# Exploring an antibody interface with Gyc89Da

The target is soluble guanylate cyclase 89Da (Gyc89Da) from Drosophila melanogaster.

Target sequence: MYGMLYESVQHYVQEEYGVDIWRKVCHIIDCKHNSFKTHQIYPDKLMPDIAEALSACTGESFDFCMNFFGRCFVRFFSNFGYDKMIRSTGRYFCDFLQSIDNIHLIMRFTYPKMKSPSMQLTNMDDNGAVILYRSSRTGMSKYLIGQMTEVAREFYGLEIKAYVIESQNDISGGTAGPIKLTDGPLTVIVKYRLDFD

Starting antibody Fv, numbered sequentially along each chain: VH: EVQLVESGGGLVQPGGSLRLSCAASGFTFSKYWMHWLRQVPGKGPVWVSRIYSDGTRTNYADSVRGRFTISRDNANNTLFLQMNSLRADDTALYFCARAYKGHWYFDYWGQGTPVTVSS VL: EIVLTQSPVTLSVSPGERVTLSCRASQSVDSYLAWYQQKLGQGPRLLIYGASTRATDIPARFSGSGSETEFTLTISSLQSEDFAVYYCQQYDYWPYTFGQGTKLEIK

Folding the sequences together gives this model.
């Protein structure tokens, strides 16, 4: 993952839990970075490793920490101009959902090594939507739910409940441990239901 | 002068309920994390619950999760602990305490309110 | 979870004496240790945090030292108001825990 995702985590962990918590987290994961470089690639396992360490320091669950990190990235968008990009997708949250794959394509001009998921809006109505998610990464469901929930709240004033309704080839449960990147061609397929308030 | 004053403790039967209150004064209540801790005589304090300064995030010790609910009223500088399904091992002196945001030690505590759970 | 063991359990001393209280952690807590004073009928009062930093309005006779697993609270010249129970607390790893206390009583 690019360093900007980890910059968002460091920033909001320090803001919400204090600088001492971030120092403890770095000690637990044996991370020597004082700061992340926005355009540098870091190991994907670093995200769940940070979540596990934060859980150990604060008593928050692993799933809560992963959800929180998803929300952190959304809150961090203004530092990179992505808040303006999201607002330009249209008036409604479903316009954003329809545009996610296009947003990822635009981001690849700045982040050419970005591995983005495929995100298809398959159903929508006045009460909610269904997203079909496809990725090479496992264990990202809570992180994604955090992102979707925060985008809805911050940009559209919409409270949503997001949850998994089907999954294939994904890590089940909140086992604290490294994300197992598949060495093979297996695709993680997850169907999300988003209920609108 | 910083003050934290607990109230609402008492004697209750197992399975019963109590609502503790903590009145805060002398500081900007909304800038602080608020906690409940409890202490059995002759032992050290034990953490029970916290509520962050925004009032929307909470955390609980495993022994009380699902039975206790922490809440705060930032307009009236009051912290609450709703205790349901009380057990004998919930018997203790209950303290409210504050922590400045980002701090994980407690710089001011109330005098405590006693809770006794027995038949 | 991290167990803090305080020693002695009780210490009988006279005003004016130098007192040293010990706290041992079951594993390293770096410098994330606080000390509290609790008088009968009162809540704890924060004395020291970060192992060695005095809290606001704490008299200079209170000092803390140590790191990792071994910590001490020193009272350089004991005053009559210092007779109380003293607790250490670690805040390195969840759950944050307290020691069992040291009672400081008049001889």
């Amino acid at each position: 993952m690019y360093g900007m995702l980890y910059e968002s985590v460091q920033h909001y962990v320090q803001e919400e839990y204090g600088v001492d918590i971030w120092r403890k987290v770095c000690h637990i994961i044996d991370c020597k970075h004082n700061s992340f470089k926005t355009h540098q690639i870091y190991p994907d396992k670093l995200m769940p490793d940070i979540a596990e360490a934060l859980s150990a320091c604060t008593g928050e669950s692993f799933d809560f920490c992963m959800n929180f990190f998803g929300r952190c990235f959304v809150r961090f968008f203004s530092n990179f101009g992505y808040d303006k990009m999201i607002r330009s997708t249209g008036r409604y949250f479903c316009d954003f959902l329809q545009s996610i794959d296009n947003i990822h394509l635009i981001m690849r001009f700045t982040y050419p090594k970005m591995k983005s998921p495929s995100m298809q809006l398959t159903n929508m109505d006045d009460n909610g939507a269904v997203i079909l998610y496809r990725s090479s990464r496992t264990g990202m469901s809570k992180y994604l739910i955090g992102q979707m929930t925060e985008v809805a709240r911050e940009f559209y004033g919409l409270e949503i409940k997001a949850y998994v309704i089907e999954s294939q080839n994904d890590i089940s449960g909140g086992t604290a441990g490294p994300i197992k990147l598949t060495d093979g061609p297996l695709t993680v397929i997850v169907k999300y239901r988003l209920d609108f308030d | 002068e910083v003050q934290l004053v607990e109230s609402g403790g008492g004697l209750v039967q197992p399975g019963g309920s109590l609502r503790l209150s903590c009145a805060a004064s002398g500081f900007t209540f909304s800038k602080y994390w608020m906690h409940w801790l409890r202490q059995v005589p002759g032992k050290g304090p034990v953490w029970v619950s916290r509520i962050y300064s925004d009032g929307t995030r909470t955390n609980y010790a495993d022994s009380v999760r699902g039975r206790f609910t922490i809440s705060r009223d930032n307009a009236n500088n009051t912290l609450f602990l709703q205790m349901n399904s009380l057990r004998a091992d919930d018997t203790a002196l209950y303290f409210c305490a504050r922590a400045y945001k980002g701090h994980w030690y407690f710089d001011y505590w109330g005098q405590g309110t006693p809770v006794t759970v027995s038949s | 979870e991290i167990v803090l063991t305080q020693s002695p359990v009780t210490l009988s001393v006279s005003p004016g004496e130098r007192v040293t209280l010990s706290c041992r952690a079951s594993q390293s807590v770096d410098s994330y240790l606080a000390w509290y004073q609790q008088k009968l009928g009162q809540g704890p009062r924060l004395l020291i945090y970060g192992a060695s930093t005095r809290a606001t309005d704490i008299p200079a006779r209170f000092s803390g030292s140590g790191s990792e697993t071994e910590f001490t609270l020193t009272i350089s010249s004991l005053q009559s108001e210092d007779f109380a129970v003293y607790y250490c607390q670690q805040y390195d790893y969840w759950p944050y825990t307290f020691g069992q206390g040291t009672k400081l009583e008049i001889k």

All structures and binding effects here are computed predictions that only experiments could confirm.

## 1. Heavy-chain Trp33His + Arg50His + light-chain Tyr93Trp

Heavy-chain Trp33 rests against target Tyr17, while heavy-chain Arg50 forms a salt bridge with target Glu60 and a hydrogen bond to the target's Thr58 backbone. Light-chain Tyr93 touches target Ile28. What happens with histidines at the first two positions and tryptophan at the third?

The variant is predicted to bind far worse than the starting design, which remains the template for further replacements. No reliable pose emerges. Short, mostly neutral histidine probably cannot stand in for arginine, though any of the replacements could contribute.

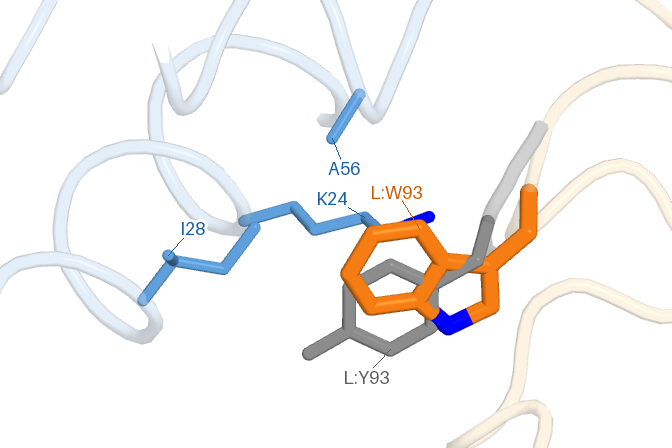
Light-chain Tyr93Trp is shown with the old side chain in gray, the new one in orange, and target Lys24, Ile28 and Ala56 in blue. Here and below, any dashes link polar atoms that lie close in one sampled model; the text follows the consensus of the predictions, so the two can differ.

## 2. Heavy-chain Thr56Lys + Lys101Arg + light-chain Arg54Lys

Heavy-chain Lys101 grazes target Glu15 and Glu16, and the other two positions make no lasting contact. Does adding one positive charge and reshaping two others matter?

Predicted binding is about the same, so the template stays. Heavy-chain Arg101 only brushes the same glutamates, and neither new lysine engages the target, which may explain the indifference.

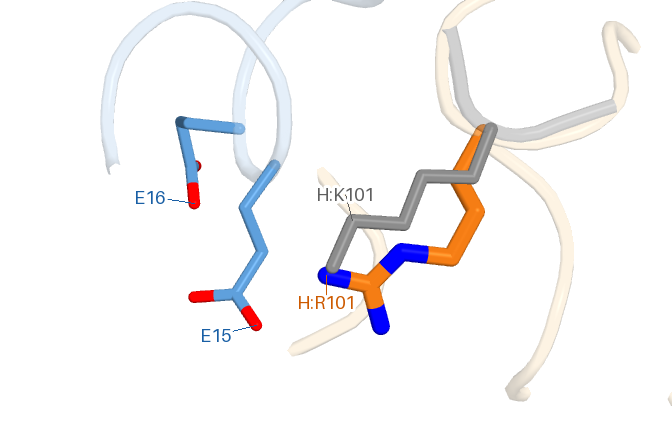
Heavy-chain Lys101Arg appears beside target Glu15 and Glu16.

## 3. Heavy-chain Trp33Met + Arg50Lys + light-chain Tyr32Gln

Light-chain Tyr32 lies against target Asp20 and Lys24. Can glutamine serve there, while methionine takes over from heavy-chain Trp33 at target Tyr17 and lysine from heavy-chain Arg50 at target Thr58 and Glu60?

This combination is predicted to bind far worse and cannot be placed with confidence. Lysine keeps the charge but lacks arginine's branched hydrogen-bonding group. That may matter, as may the removal of two aromatic side chains.

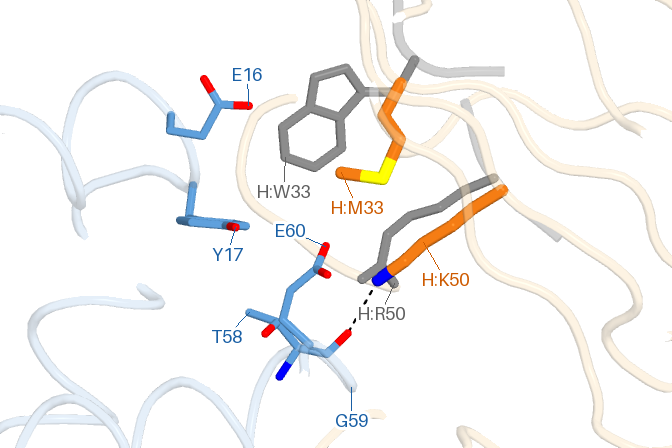
Heavy-chain Arg50Lys + Trp33Met is drawn with target Glu16, Tyr17, Thr58, Gly59 and Glu60.

## 4. Heavy-chain Asp54Ser + Thr56Lys + Ala99Ile

None of these residues touches the target consistently. What comes of replacing them together?

The variant is predicted to bind better and becomes the template. The new residues also lack steady contacts, but heavy-chain Tyr52 gains a hydrogen bond to target Tyr17, and heavy-chain Arg57 moves its salt bridge from target Glu16 to Glu60. A more positive loop may suit this acidic patch, and isoleucine may alter internal packing, but their effects cannot be separated.

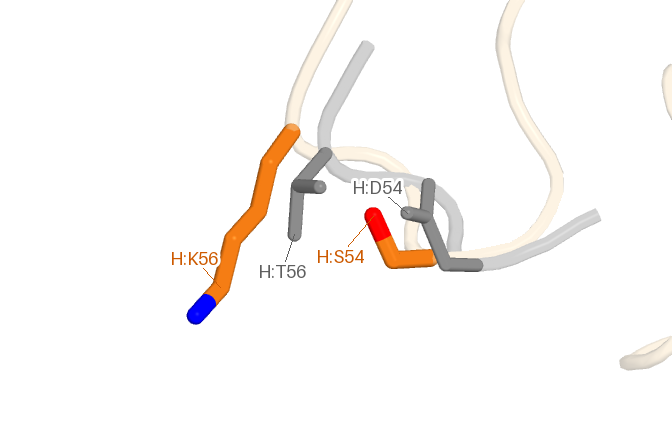
Heavy-chain Asp54Ser + Thr56Lys is shown with no target residue near enough to draw.

## 5. Heavy-chain Tyr52Phe + Gly102Val

Heavy-chain Tyr52 now leans on target Glu16 and Tyr17 and hydrogen-bonds to target Tyr17 and Glu60. Heavy-chain Gly102 skims target Tyr17 and Gly18. How do more hydrophobic side chains fare?

Predicted binding is far worse, with no dependable pose. Phenylalanine lacks the hydroxyl behind those hydrogen bonds, while valine may crowd or strain a loop that glycine leaves flexible. Either could be responsible.

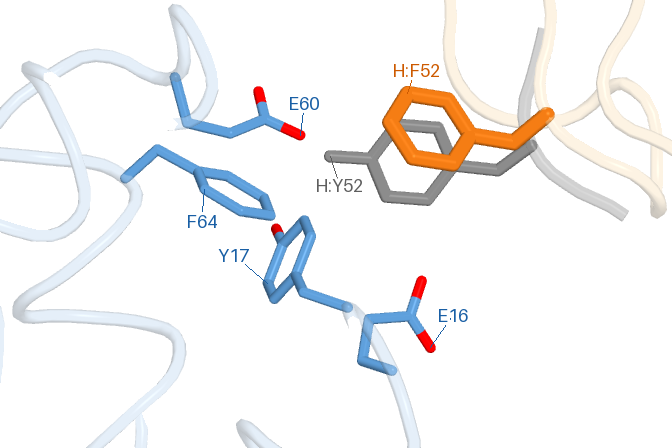
Heavy-chain Tyr52Phe sits among target Glu16, Tyr17, Glu60 and Phe64.

## 6. Heavy-chain Arg50Ser

Heavy-chain Arg50 still reaches the target's Glu60 side chain and Thr58 backbone. What if it alone becomes a small, polar serine?

The variant is predicted to bind far worse, and its placement is uncertain. This time the loss belongs to one position. Serine presumably has neither the reach nor the charge to keep arginine's interactions.

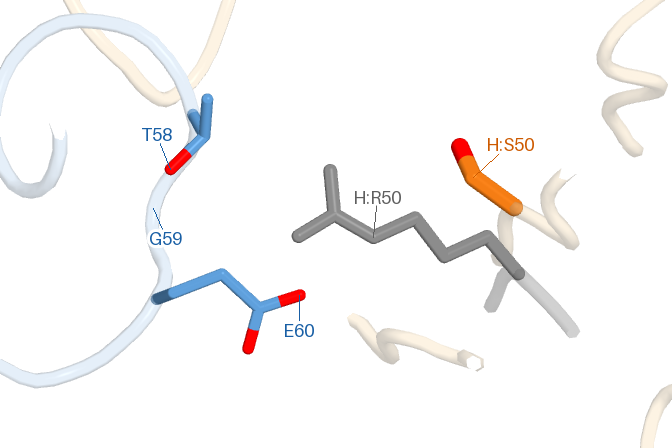
Heavy-chain Arg50Ser is shown with target Thr58, Gly59 and Glu60.

## 7. Heavy-chain Ile99Val + light-chain Ser31Asn

Neither position has a steady partner on the target. Does trimming one side chain and enlarging the other make a difference?

The pair is predicted to bind slightly better and is carried into the template. Both positions remain without steady contacts, and heavy-chain Tyr52 loses its hydrogen bond to target Tyr17. The contacts do not explain this small gain.

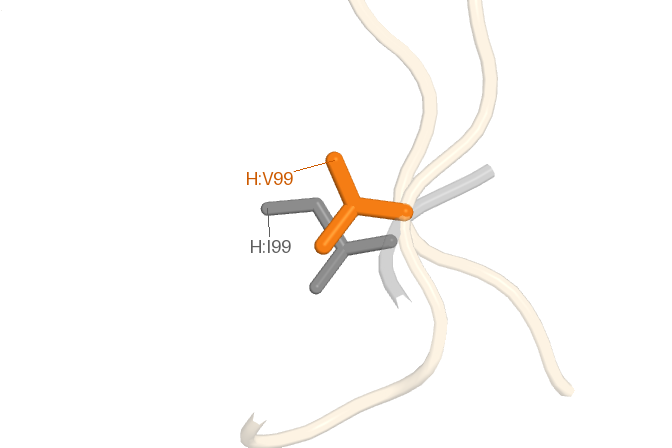
Heavy-chain Ile99Val appears with no target residue in drawing range.

## 8. Heavy-chain Arg50Leu + Arg57Lys + light-chain Asp92Trp + Tyr93Phe

Both heavy-chain arginines pair with target Glu60, with Arg50 also bonding to target Thr58 and Arg57 touching target Phe64. Light-chain Asp92 grazes target Lys24 and Cys57, and light-chain Tyr93 meets target Ile28. What follows from trading charge for hydrophobic surface?

The variant is predicted to bind worse. Light-chain Trp92 covers target Lys24, His27 and Ile28 and makes a backbone hydrogen bond to that lysine, while light-chain Phe93 touches target Ile28 and Ala56. Heavy-chain Lys57 pairs with target Glu16 and Glu60.

However, heavy-chain Leu50 has no steady contact, and heavy-chain Tyr52 and Asn59 lose their hydrogen bonds to target Glu60. Damage to this polar network probably outweighs the added packing.

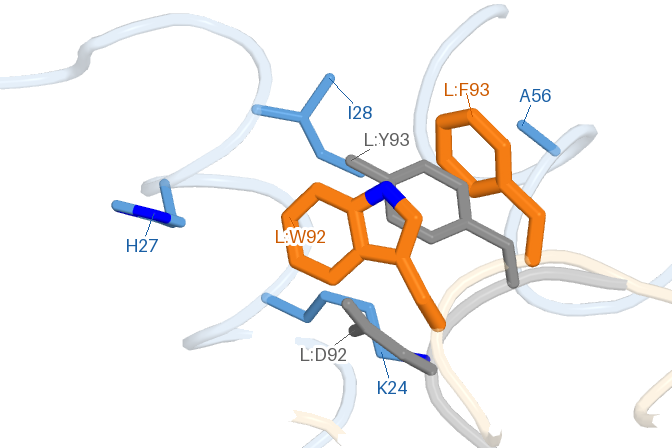
Light-chain Asp92Trp + Tyr93Phe is drawn beside target Lys24, His27, Ile28 and Ala56.

## 9. Heavy-chain Tyr52Ile + Arg57Trp + Trp104Asn + light-chain Tyr91Glu

Heavy-chain Tyr52 and Arg57 engage target Glu60. Heavy-chain Trp104 nestles against target Tyr17, Ile21 and Thr58 and hydrogen-bonds to the Tyr17 backbone, while the backbone of light-chain Tyr91 bonds to target Lys24. How does the interface respond to new chemistry at all four?

Binding is predicted to be far worse, and no trustworthy pose results. Removing both polar partners and a large aromatic surface is a plausible cause, but no single replacement can be blamed.

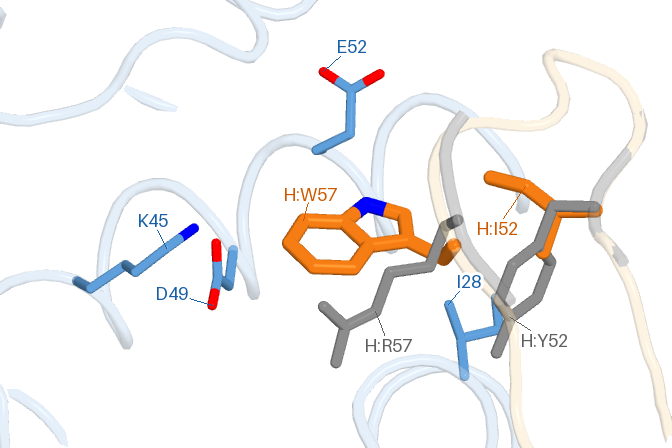
Heavy-chain Arg57Trp + Tyr52Ile is shown with the old binder overlaid on the new pose, near target Ile28, Lys45, Asp49 and Glu52.

## 10. Heavy-chain Lys56Tyr + light-chain Asn31Ser

Neither residue holds a contact with the target. What does an aromatic ring at the first position do, with serine restored at the second?

Predicted binding is essentially unchanged, and the template is retained. Heavy-chain Tyr56 just reaches target Glu16, and heavy-chain Tyr52 regains its hydrogen bond to target Tyr17. That bond appears to be a poor guide to the outcome.

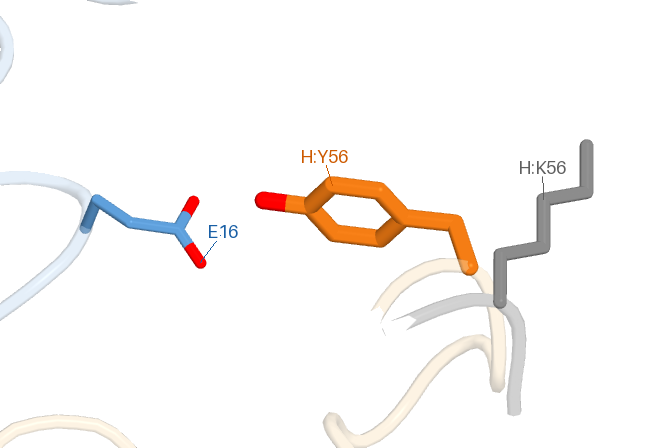
Heavy-chain Lys56Tyr appears next to target Glu16.

## 11. Heavy-chain Lys31Ser + light-chain Asn31Ser + Gly50Lys + Gln89Leu

All four original residues lack lasting target contacts. What happens when one lysine is removed, another is added, and two amides give way to serine and leucine?

This variant is predicted to bind slightly better and becomes the template. Of the new residues, only light-chain Lys50 engages the target, forming a salt bridge with its Asp20. That pairing may help, tempered by repulsion from nearby target Arg23, although the other replacements could also contribute.

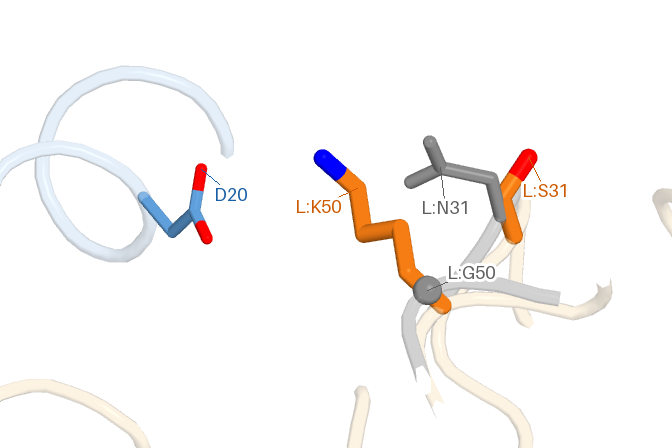
Light-chain Gly50Lys + Asn31Ser is shown with target Asp20.

## 12. Light-chain Leu89Phe

The newly introduced leucine has no steady contact with the target. Does a larger, aromatic side chain change anything?

Phenylalanine gives better predicted binding and joins the template. It makes no steady target contact either, so the effect seems indirect. This position usually lies where the heavy and light domains meet, and fuller packing there may support the binding loops.

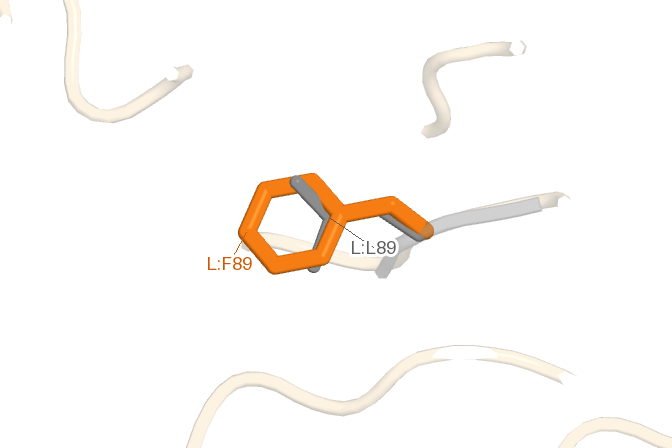
Light-chain Leu89Phe is drawn with no target residue close by.

## 13. Heavy-chain Ser53Pro + light-chain Phe89Leu

Neither residue engages the target, although heavy-chain Ser53 directly follows Tyr52, which does. What results from a proline there and a return to light-chain Leu89?

The variant is predicted to bind worse and is set aside. Neither new residue gains a contact. Heavy-chain Trp104 loses its packing against target Thr58, and light-chain Tyr32 and Lys50 lose their hold on target Asp20. Since phenylalanine alone outperforms leucine in the predictions, its removal probably contributes, while proline's share is unknown.

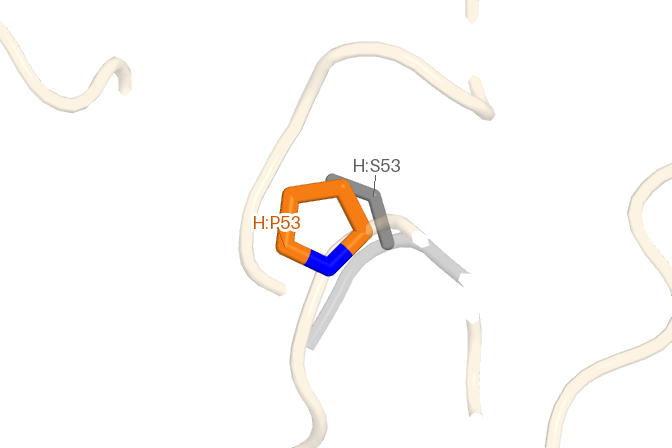
Heavy-chain Ser53Pro appears with no target residue near enough to include.

## 14. Heavy-chain Tyr52Arg

Heavy-chain Tyr52 rests on target Tyr17 and hydrogen-bonds to target Glu60. How does arginine compare?

It is predicted to bind about equally well, so the template keeps tyrosine. Heavy-chain Arg52 forms salt bridges with target Glu16 and Glu60, and both touches and hydrogen-bonds to target Tyr17. Heavy-chain Lys101 also pairs with target Glu16. The cost of stripping water from these charges may cancel their attraction.

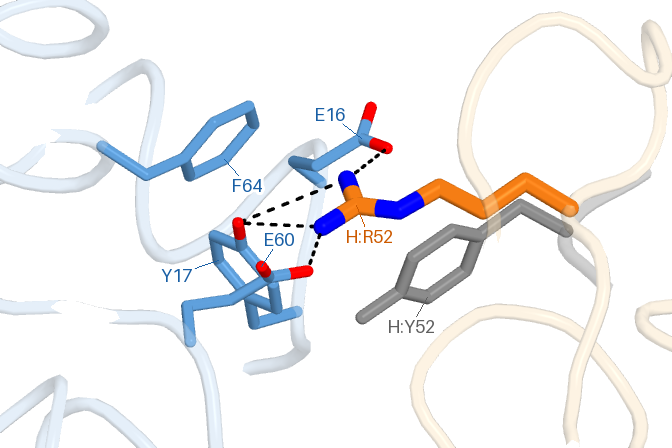
Heavy-chain Tyr52Arg is shown among target Glu16, Tyr17, Glu60 and Phe64.

## The resulting design and the target's preferences

Variant 12 is the best overall and is predicted to bind far better than the start. It carries heavy-chain Lys31Ser + Asp54Ser + Thr56Lys + Ala99Val and light-chain Gly50Lys + Gln89Phe.

Final sequence: VH: EVQLVESGGGLVQPGGSLRLSCAASGFTFSSYWMHWLRQVPGKGPVWVSRIYSSGKRTNYADSVRGRFTISRDNANNTLFLQMNSLRADDTALYFCARVYKGHWYFDYWGQGTPVTVSS VL: EIVLTQSPVTLSVSPGERVTLSCRASQSVDSYLAWYQQKLGQGPRLLIYKASTRATDIPARFSGSGSETEFTLTISSLQSEDFAVYYCFQYDYWPYTFGQGTKLEIK

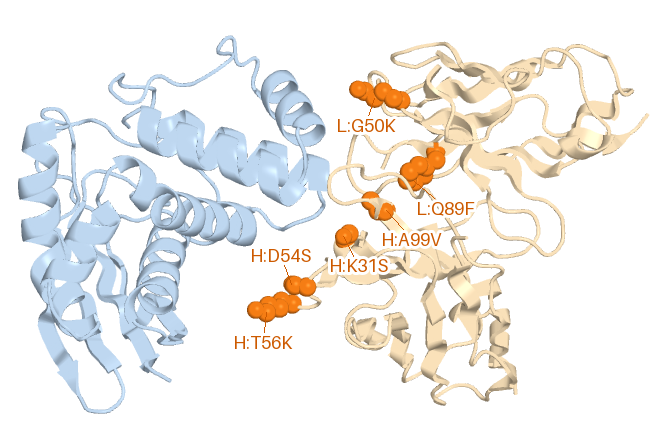
The final complex shows the target in pale blue and the binder in pale orange, with side chains that differ from the start as orange spheres.

The predictions favor a positive, hydrogen-bonding network around target Glu60, supplied by heavy-chain Arg50, Tyr52, Arg57 and Asn59. Arginine at heavy-chain position 50 has the clearest support, while position 52 accepts tyrosine or arginine, both able to pack and donate hydrogen bonds.

Aromatic residues carry much of the remaining modelled interface, though none of the following is tested alone. Heavy-chain Trp104 meets target Tyr17, Ile21 and Thr58. Light-chain Tyr32 and Tyr93 cover the target helix from Asp20 to Ile28, and light-chain Trp94 and Tyr96 bond to the target backbone at Ala56 and Cys57.

Around this core, the predictions favor phenylalanine at light-chain position 89 and, more tentatively, a lysine facing target Asp20. They argue against trading the network around target Glu60 for hydrophobic contact, or replacing several central contact residues at once.